Designing a minibinder against a Brevundimonas DUF86 protein

The target is a DUF86 domain-containing protein from Brevundimonas sp., possibly a single domain of it. The site is a mostly helical surface with adjoining loops, and the binder is a 90-residue, three-helix miniprotein. Structures and effects on binding all come from computation, not experiment.

Target sequence: MPFDRGDLDYFDSMIEAAERIFRYIGPMSEAEFINRMIVFDAVCLNLIRIGEAARFLSEAAKAALPETHWPDVVTLRNRIAHGYASLDARIIWLTATKDVPELATRISALMERPD

Starting binder: MDAADVLRQLSFFAPAFFQLAEAARERGDPDKEELAKGGLSLLKSFARLLKPRPDDPELARKFWSILRDYFFKTVRLSFRRRRRRRRRRR

The two are predicted to dock like this:
């Protein structure tokens, strides 16, 4: 196992944020998402949480998931917080409905180990 | 929202459950492997039922909610076991 207990807590935080994003979006379409500002804001908040947790992951933990482009995940918080007014809702939609669930799947697969 | 949009979102779950099932099989975790394979079976059933009903958003929302909860139950299984191991070591 290439990571310590702090990394486990950060991964767990990412999974929690991913689940909240799924619950907030539900089965809505991209068109519905673009028109629901409250959901959009809630999703952005949880993307920030994912970026914050990723900032604190050890290099060993990041190396264990090499298919994830960690620089994009790590800077996600700053891009949303500093560029909120110019955010492309279609990019946020794809991040939330594709990239985030893929990350959650990869984390869970990595964490799979019988006791 | 039309059924095609919902079906596209549902298509995320197939590779995800497959990846989780393969990881569980490789690591010798039959409980998680069985759960993940059940997700694939459930997804196939829901997709088949949704295809002829493009204008039934209530049904699509129900299936999405069930699959979402099932997916995160599968995803979180390893974290629940890791938290139990941490408490035992203390």
């Amino acid at each position: 196992m290439p990571f310590d207990r702090g990394d486990l807590d950060y991964f767990d935080s990412m999974i929690e944020a991913a689940e909240r994003i799924f619950r907030y979006i539900g089965p809505m379409s991209e068109a519905e998402f673009i028109n629901r500002m409250i959901v959009f804001d809630a999703v952005c908040l949880n993307l920030i949480r994912i970026g914050e947790a990723a900032r604190f992951l050890s290099e060993a933990a990041k190396a264990a998931l090499p298919e994830t482009h960690w620089p994009d995940v790590v800077t996600l918080r700053n891009r949303i917080a500093h560029g909120y007014a110019s955010l492309d809702a279609r990019i946020i939609w794809l991040t939330a409905t594709k990239d985030v669930p893929e990350l959650a799947t990869r984390i869970s697969a990595l964490m799979e180990r019988p006791d | 929202m039309d059924a095609a949009d919902v079906l596209r979102q549902l298509s995320f779950f197939a590779p995800a459950f497959f990846q989780l099932a393969e990881a569980a099989r490789e690591r010798g975790d039959p409980d998680k492997e069985e759960l993940a394979k059940g997700g694939l079976s459930l997804l196939k059933s829901f997709a088949r039922l949704l295809k002829p009903r493009p204008d039934d958003p209530e049904l699509a929302r129900k299936f999405w909610s069930i699959l979402r909860d099932y997916f995160f139950k599968t995803v979180r299984l390893s974290f629940r076991r890791r938290r139990r191991r941490r408490r035992r070591r203390r």

Each variant makes one or more swaps in the parent sequence, the best binder so far. Residues belong to the binder unless marked as the target's.

1. Problem: R27, in helix 1, lies against target E112 and R113. In helix 3, F79 rests on target F11, D12 and M111, and R85 pairs with target D115. Do R27->L, F79->A and R85->E together damage the predicted interface? Solution: Yes, binding likely suffers badly, and the parent sequence stays. The variant cannot be placed reliably on the target. Losing an aromatic ring and putting an acid near target D115 are plausible causes, but the swaps cannot be judged separately.

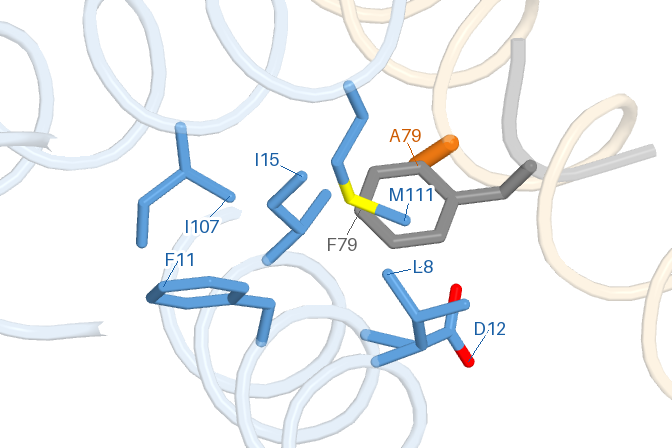
F79->A near target F11, D12 and M111, with the old side chain gray, the new one orange and target residues blue. Only one of the repeated predictions is pictured each time, with dashes for its possible hydrogen bonds; the text follows the consensus of the predictions, so the two can differ.

2. Problem: R68, in helix 3, touches target F22 and the likewise positive R23. Does R68->A leave the predicted affinity intact? Solution: It actually increases, and this variant becomes the parent sequence. Alanine still touches both residues, while A60 now reaches target P27 and L67 reaches target F22. Removing the repulsion probably lets the helix settle closer.

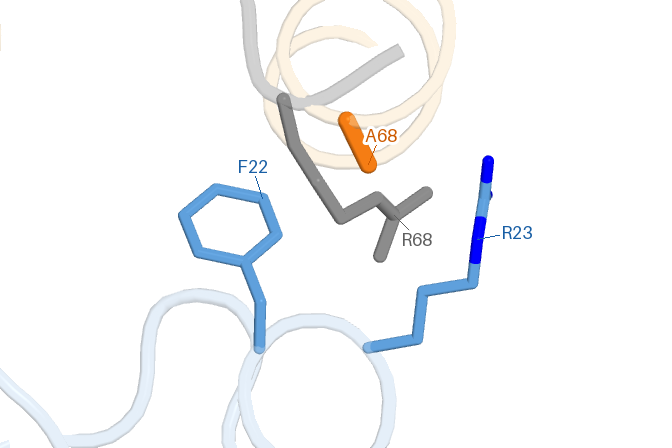
R68->A beside target F22 and R23.

3. Problem: D5, early in helix 1, has no lasting contact with the target. Does D5->E disrupt the modelled association? Solution: No, it is essentially unaffected, and the swap is not kept. The longer acid reaches target S29, but this peripheral touch seems to add little.

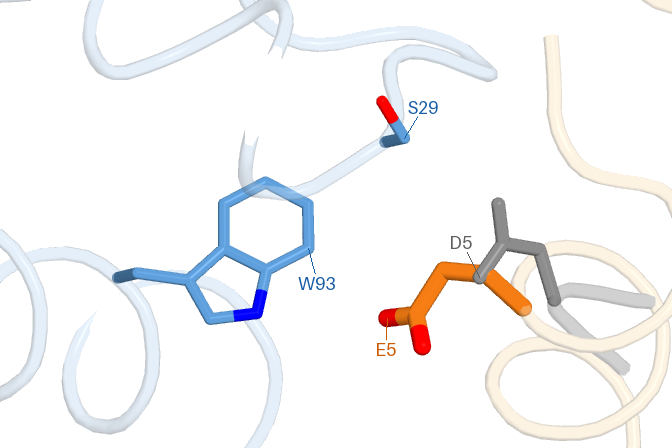
D5->E with target S29 and W93.

4. Problem: L67, in helix 3, leans on target F22. What would you expect L67->I to do to the strength of binding, if anything? Solution: Probably weaken it greatly, so L67 stays. Isoleucine loses steady contact with the target, and A60 leaves target P27. Branching next to the backbone may shorten the side chain's reach and disturb the surrounding helices.

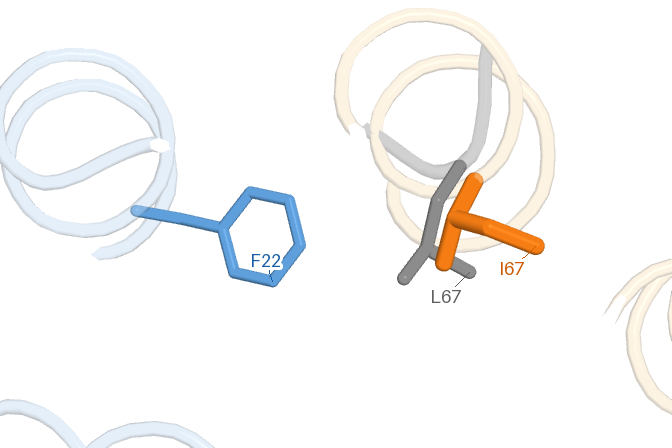
L67->I beside target F22.

5. Problem: Q9, in helix 1, only grazes target T97 in the parent sequence. Would Q9->R be a step backward? Solution: No, it is a predicted step forward and is carried on. Arginine hydrogen-bonds to the backbone of target G26 and M28 and lies against target W93. Its length and hydrogen-bond donors appear well suited to this loop's carbonyls.

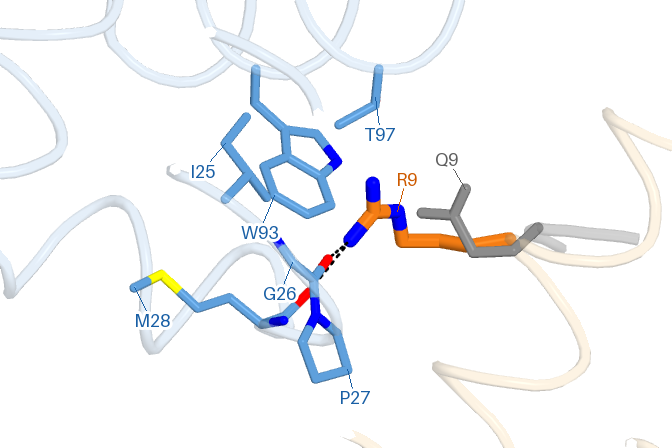
Q9->R among target G26, M28, W93 and T97.

6. Problem: In helix 3, F72 covers target I15, A18, E19 and F22; F79 meets target F11, D12, I107 and M111; and R81 pairs with target E112. Do F72->M, F79->V and R81->K together damage the modelled interface? Solution: Yes, binding likely suffers, and all are dropped. M72 gives up target I15 and A18, V79 gives up target F11 and I107, and K81 holds no salt bridge. Thinner hydrophobic coverage may be responsible, though no swap is isolated.

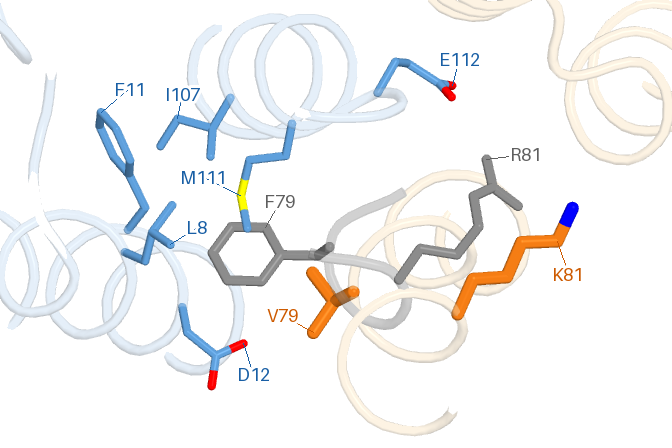
F79->V and R81->K near target F11, I107, M111 and E112.

7. Problem: A16, in helix 1, touches target T105. Does A16->L leave the computed affinity unchanged? Solution: No, it rises, and L16 joins the parent sequence. Leucine keeps target T105 and extends to target P101 and E102, probably filling space that alanine leaves open.

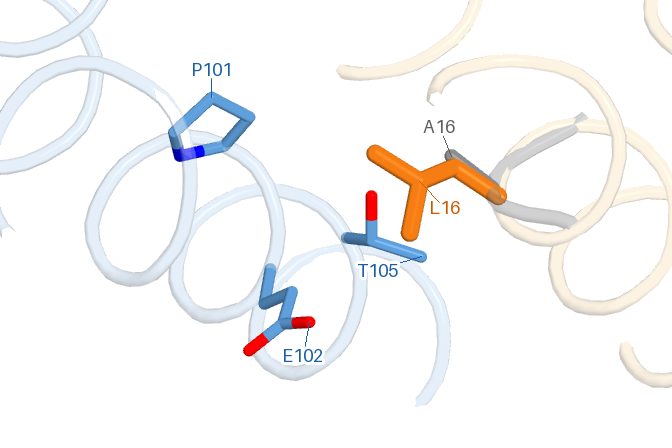
A16->L against target P101, E102 and T105.

8. Problem: R27 hydrogen-bonds to the backbone of target E112 and lies along target E112, R113 and P114. Does R27->S disrupt the predicted association? Solution: No, it stays about the same, and the parent sequence is retained. Serine touches only target E112, while S78 gains hydrogen bonds to target S108. These may compensate, or the arginine's contacts may simply matter little.

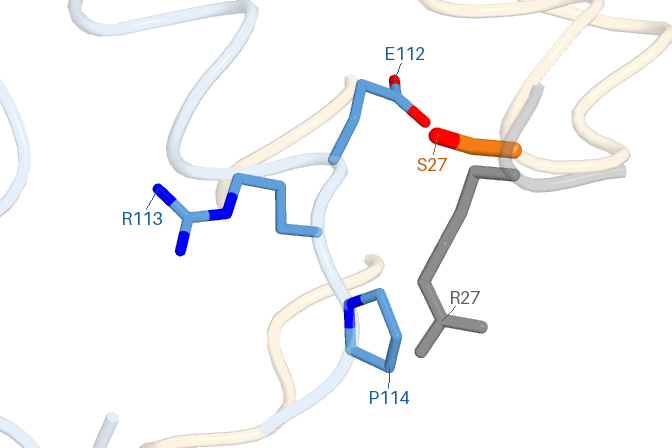
R27->S near target E112, R113 and P114.

9. Problem: V75, in helix 3, sits against target I15 and S108, and its backbone hydrogen-bonds to that serine. What should V75->I do to predicted binding strength? Solution: Probably nothing, so V75 remains. Isoleucine preserves those contacts and adds target A104. The spot seems to have room for an extra carbon without rewarding it.

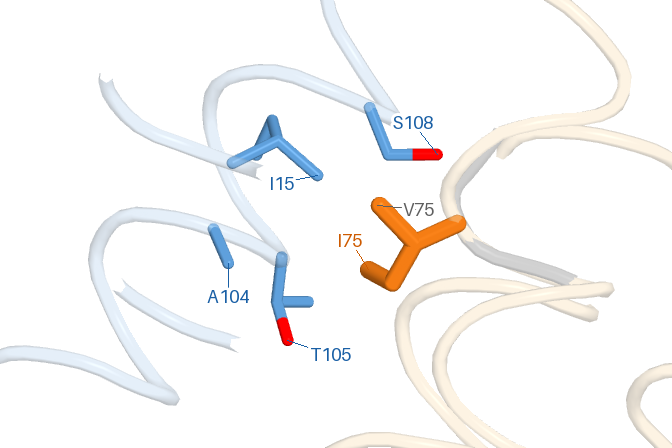
V75->I among target I15, A104 and S108.

10. Problem: R82, in helix 3, hydrogen-bonds to the backbone of target M111 and R113 and pairs with target D115. Would R82->A set this binder back? Solution: No, the prediction is more like standing still, and the swap is not adopted. Alanine only brushes target M111. Polar bonds to the target's tail may be worth little because water competes for them.

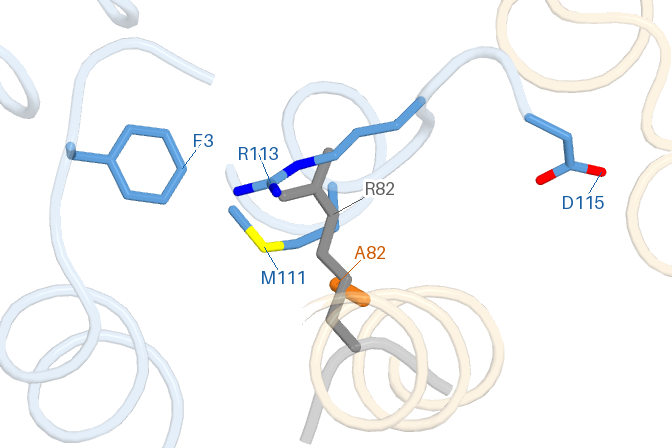
R82->A with target M111, R113 and D115.

11. Problem: V75 still lies against target I15 and S108. Does V75->K damage the computed interface? Solution: Yes, binding likely suffers severely, and the parent sequence stands. Lysine touches the same residues as isoleucine, but the backbone hydrogen bond to target S108 disappears, as does K32's bond to that serine's backbone. A long, charged side chain is probably costly in this largely nonpolar spot.

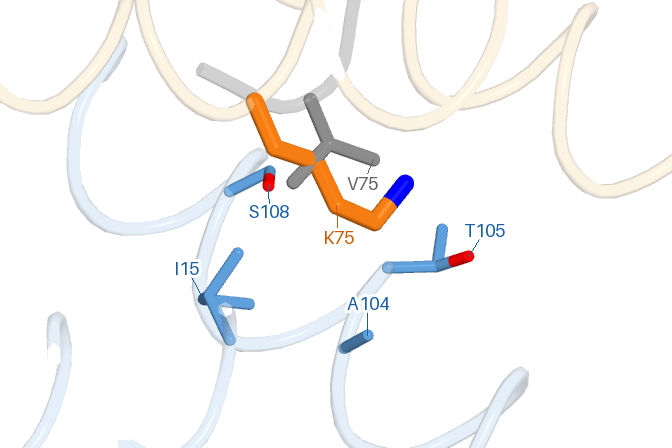
V75->K among target I15, A104 and S108.

12. Problem: M1, at the binder's tip, touches target P27. F79 meets target L8, F11, D12 and M111, and R86, further along helix 3, touches target L8 and hydrogen-bonds to the backbone of target F3. Do M1->V, F79->L and R86->M together leave the expected affinity intact? Solution: It in fact increases, and all enter the parent sequence. V1 skims target P27 and E32, L79 keeps target F11, D12 and M111, and M86 rests on target D4 and L8. R82 and R83 also reach target L8. Better packing there may explain the gain, but no single swap can be credited.

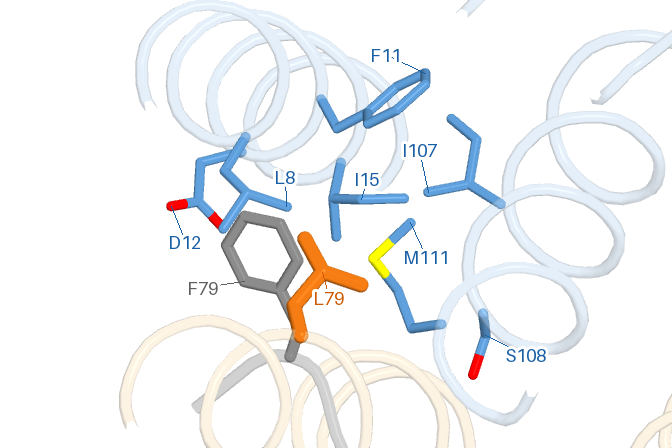
F79->L near target L8, F11, D12 and M111.

13. Problem: L20, in helix 1, touches target T105. Does L20->M disrupt association in the model? Solution: No, predicted association hardly changes, and L20 is kept. Methionine trades target T105 for target S108, apparently an even exchange.

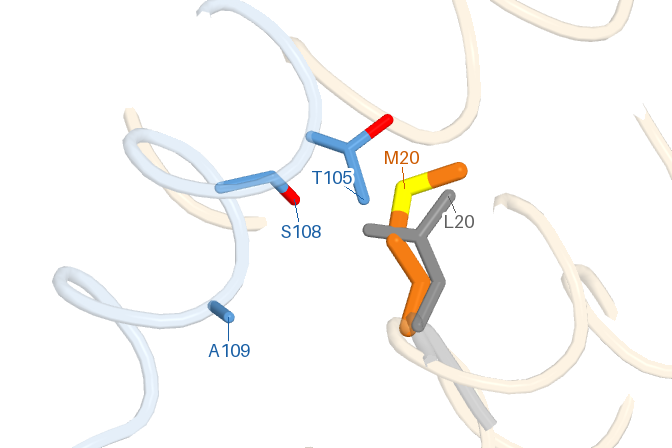
L20->M near target T105 and S108.

14. Problem: S65, in helix 3, makes only glancing contact with target R23. What would you expect S65->E to do to binding? Solution: Probably nothing, and the parent sequence is unchanged. Glutamate also just brushes the arginine and forms no salt bridge, so proximity to an opposite charge seems insufficient.

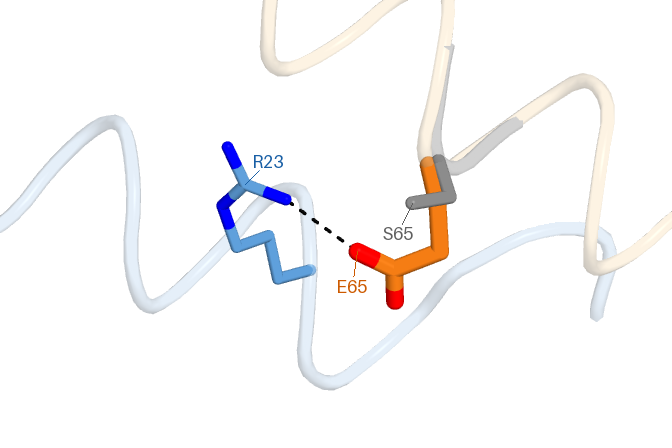
S65->E near target R23.

15. Problem: A68 fits against target F22 and R23. Would A68->L be a step backward? Solution: Yes, predicted binding worsens sharply, so A68 stays. No trustworthy bound arrangement emerges. The starting arginine is accommodated here, so size alone is an unlikely explanation; a flexible chain may bend away where branched leucine crowds the target.

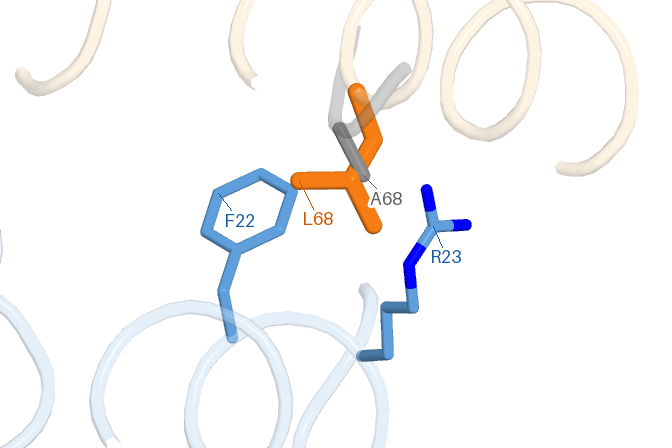
A68->L laid onto the parent sequence's pose, beside target F22 and R23.

16. Problem: R85 pairs with target D115 and hydrogen-bonds to the backbone of target M111. Does R85->W harm the predicted interface? Solution: No, binding likely holds, though the swap is not carried on. Tryptophan lies against target D115 without either polar bond, again suggesting that the target's tail is undemanding.

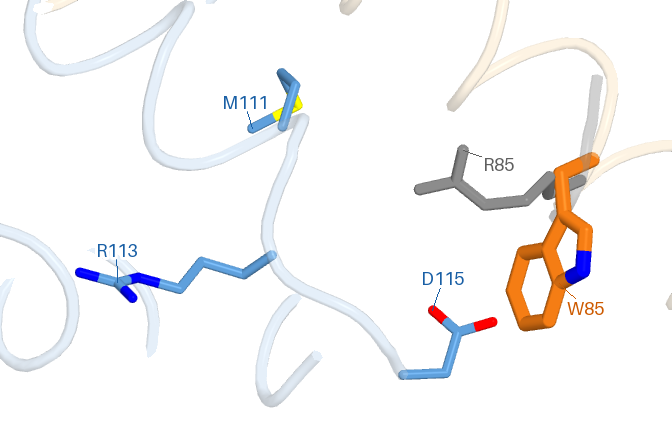
R85->W with target M111, R113 and D115.

17. Problem: V1 lightly touches target P27 and E32. Does V1->G leave the modelled affinity intact? Solution: No, it drops, and V1 stays. Glycine grazes target S29 and E32, while farther away V75 loses its hydrogen bond to target S108 and L79 leaves target F11. The faint local contacts do not explain the drop.

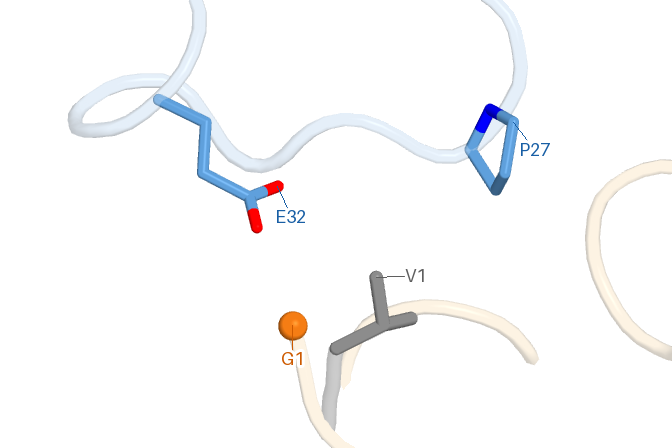
V1->G near target P27 and E32.

The best design is variant 12, which carries M1->V, Q9->R, A16->L, R68->A, F79->L and R86->M. It has a confidently modelled interface and is predicted to bind far better than the starting binder.

Final binder: VDAADVLRRLSFFAPLFFQLAEAARERGDPDKEELAKGGLSLLKSFARLLKPRPDDPELARKFWSILADYFFKTVRLSLRRRRRRMRRRR

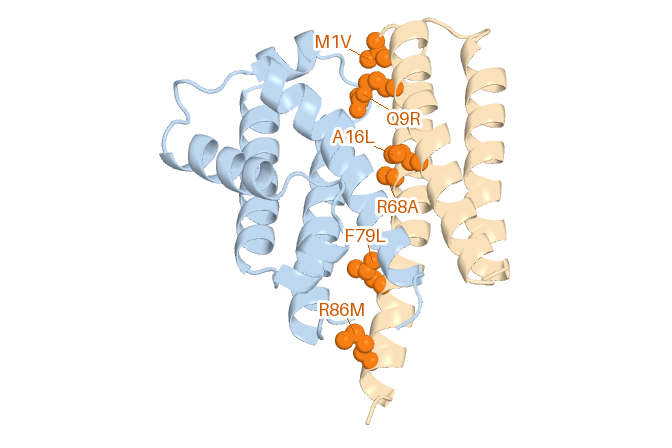
The final complex, with the target pale blue, the binder pale orange and side chains that differ from the start as orange spheres.

The predictions favor a close, nonpolar fit around target F22, with leucine at binder position 67 and alanine at 68. F13, W64 and F72 also cover this residue, although none is tested alone. Helix 1 does better with arginine at 9, reaching the backbone of target G26 and M28, and leucine at 16, spanning target P101 to T105. Position 75 suits valine or isoleucine against target I15 and S108. L79 and M86, facing target F11, M111 and L8, are favored as a package with V1. Positions 5, 20, 27, 65, 82 and 85 each tolerate the single swap tried.

The predictions argue against isoleucine at 67, leucine at 68, arginine at 68 beside target R23, lysine at 75 and glycine at 1. Combinations that shrink position 79 to alanine or valine also fare worse, though their other swaps may be responsible.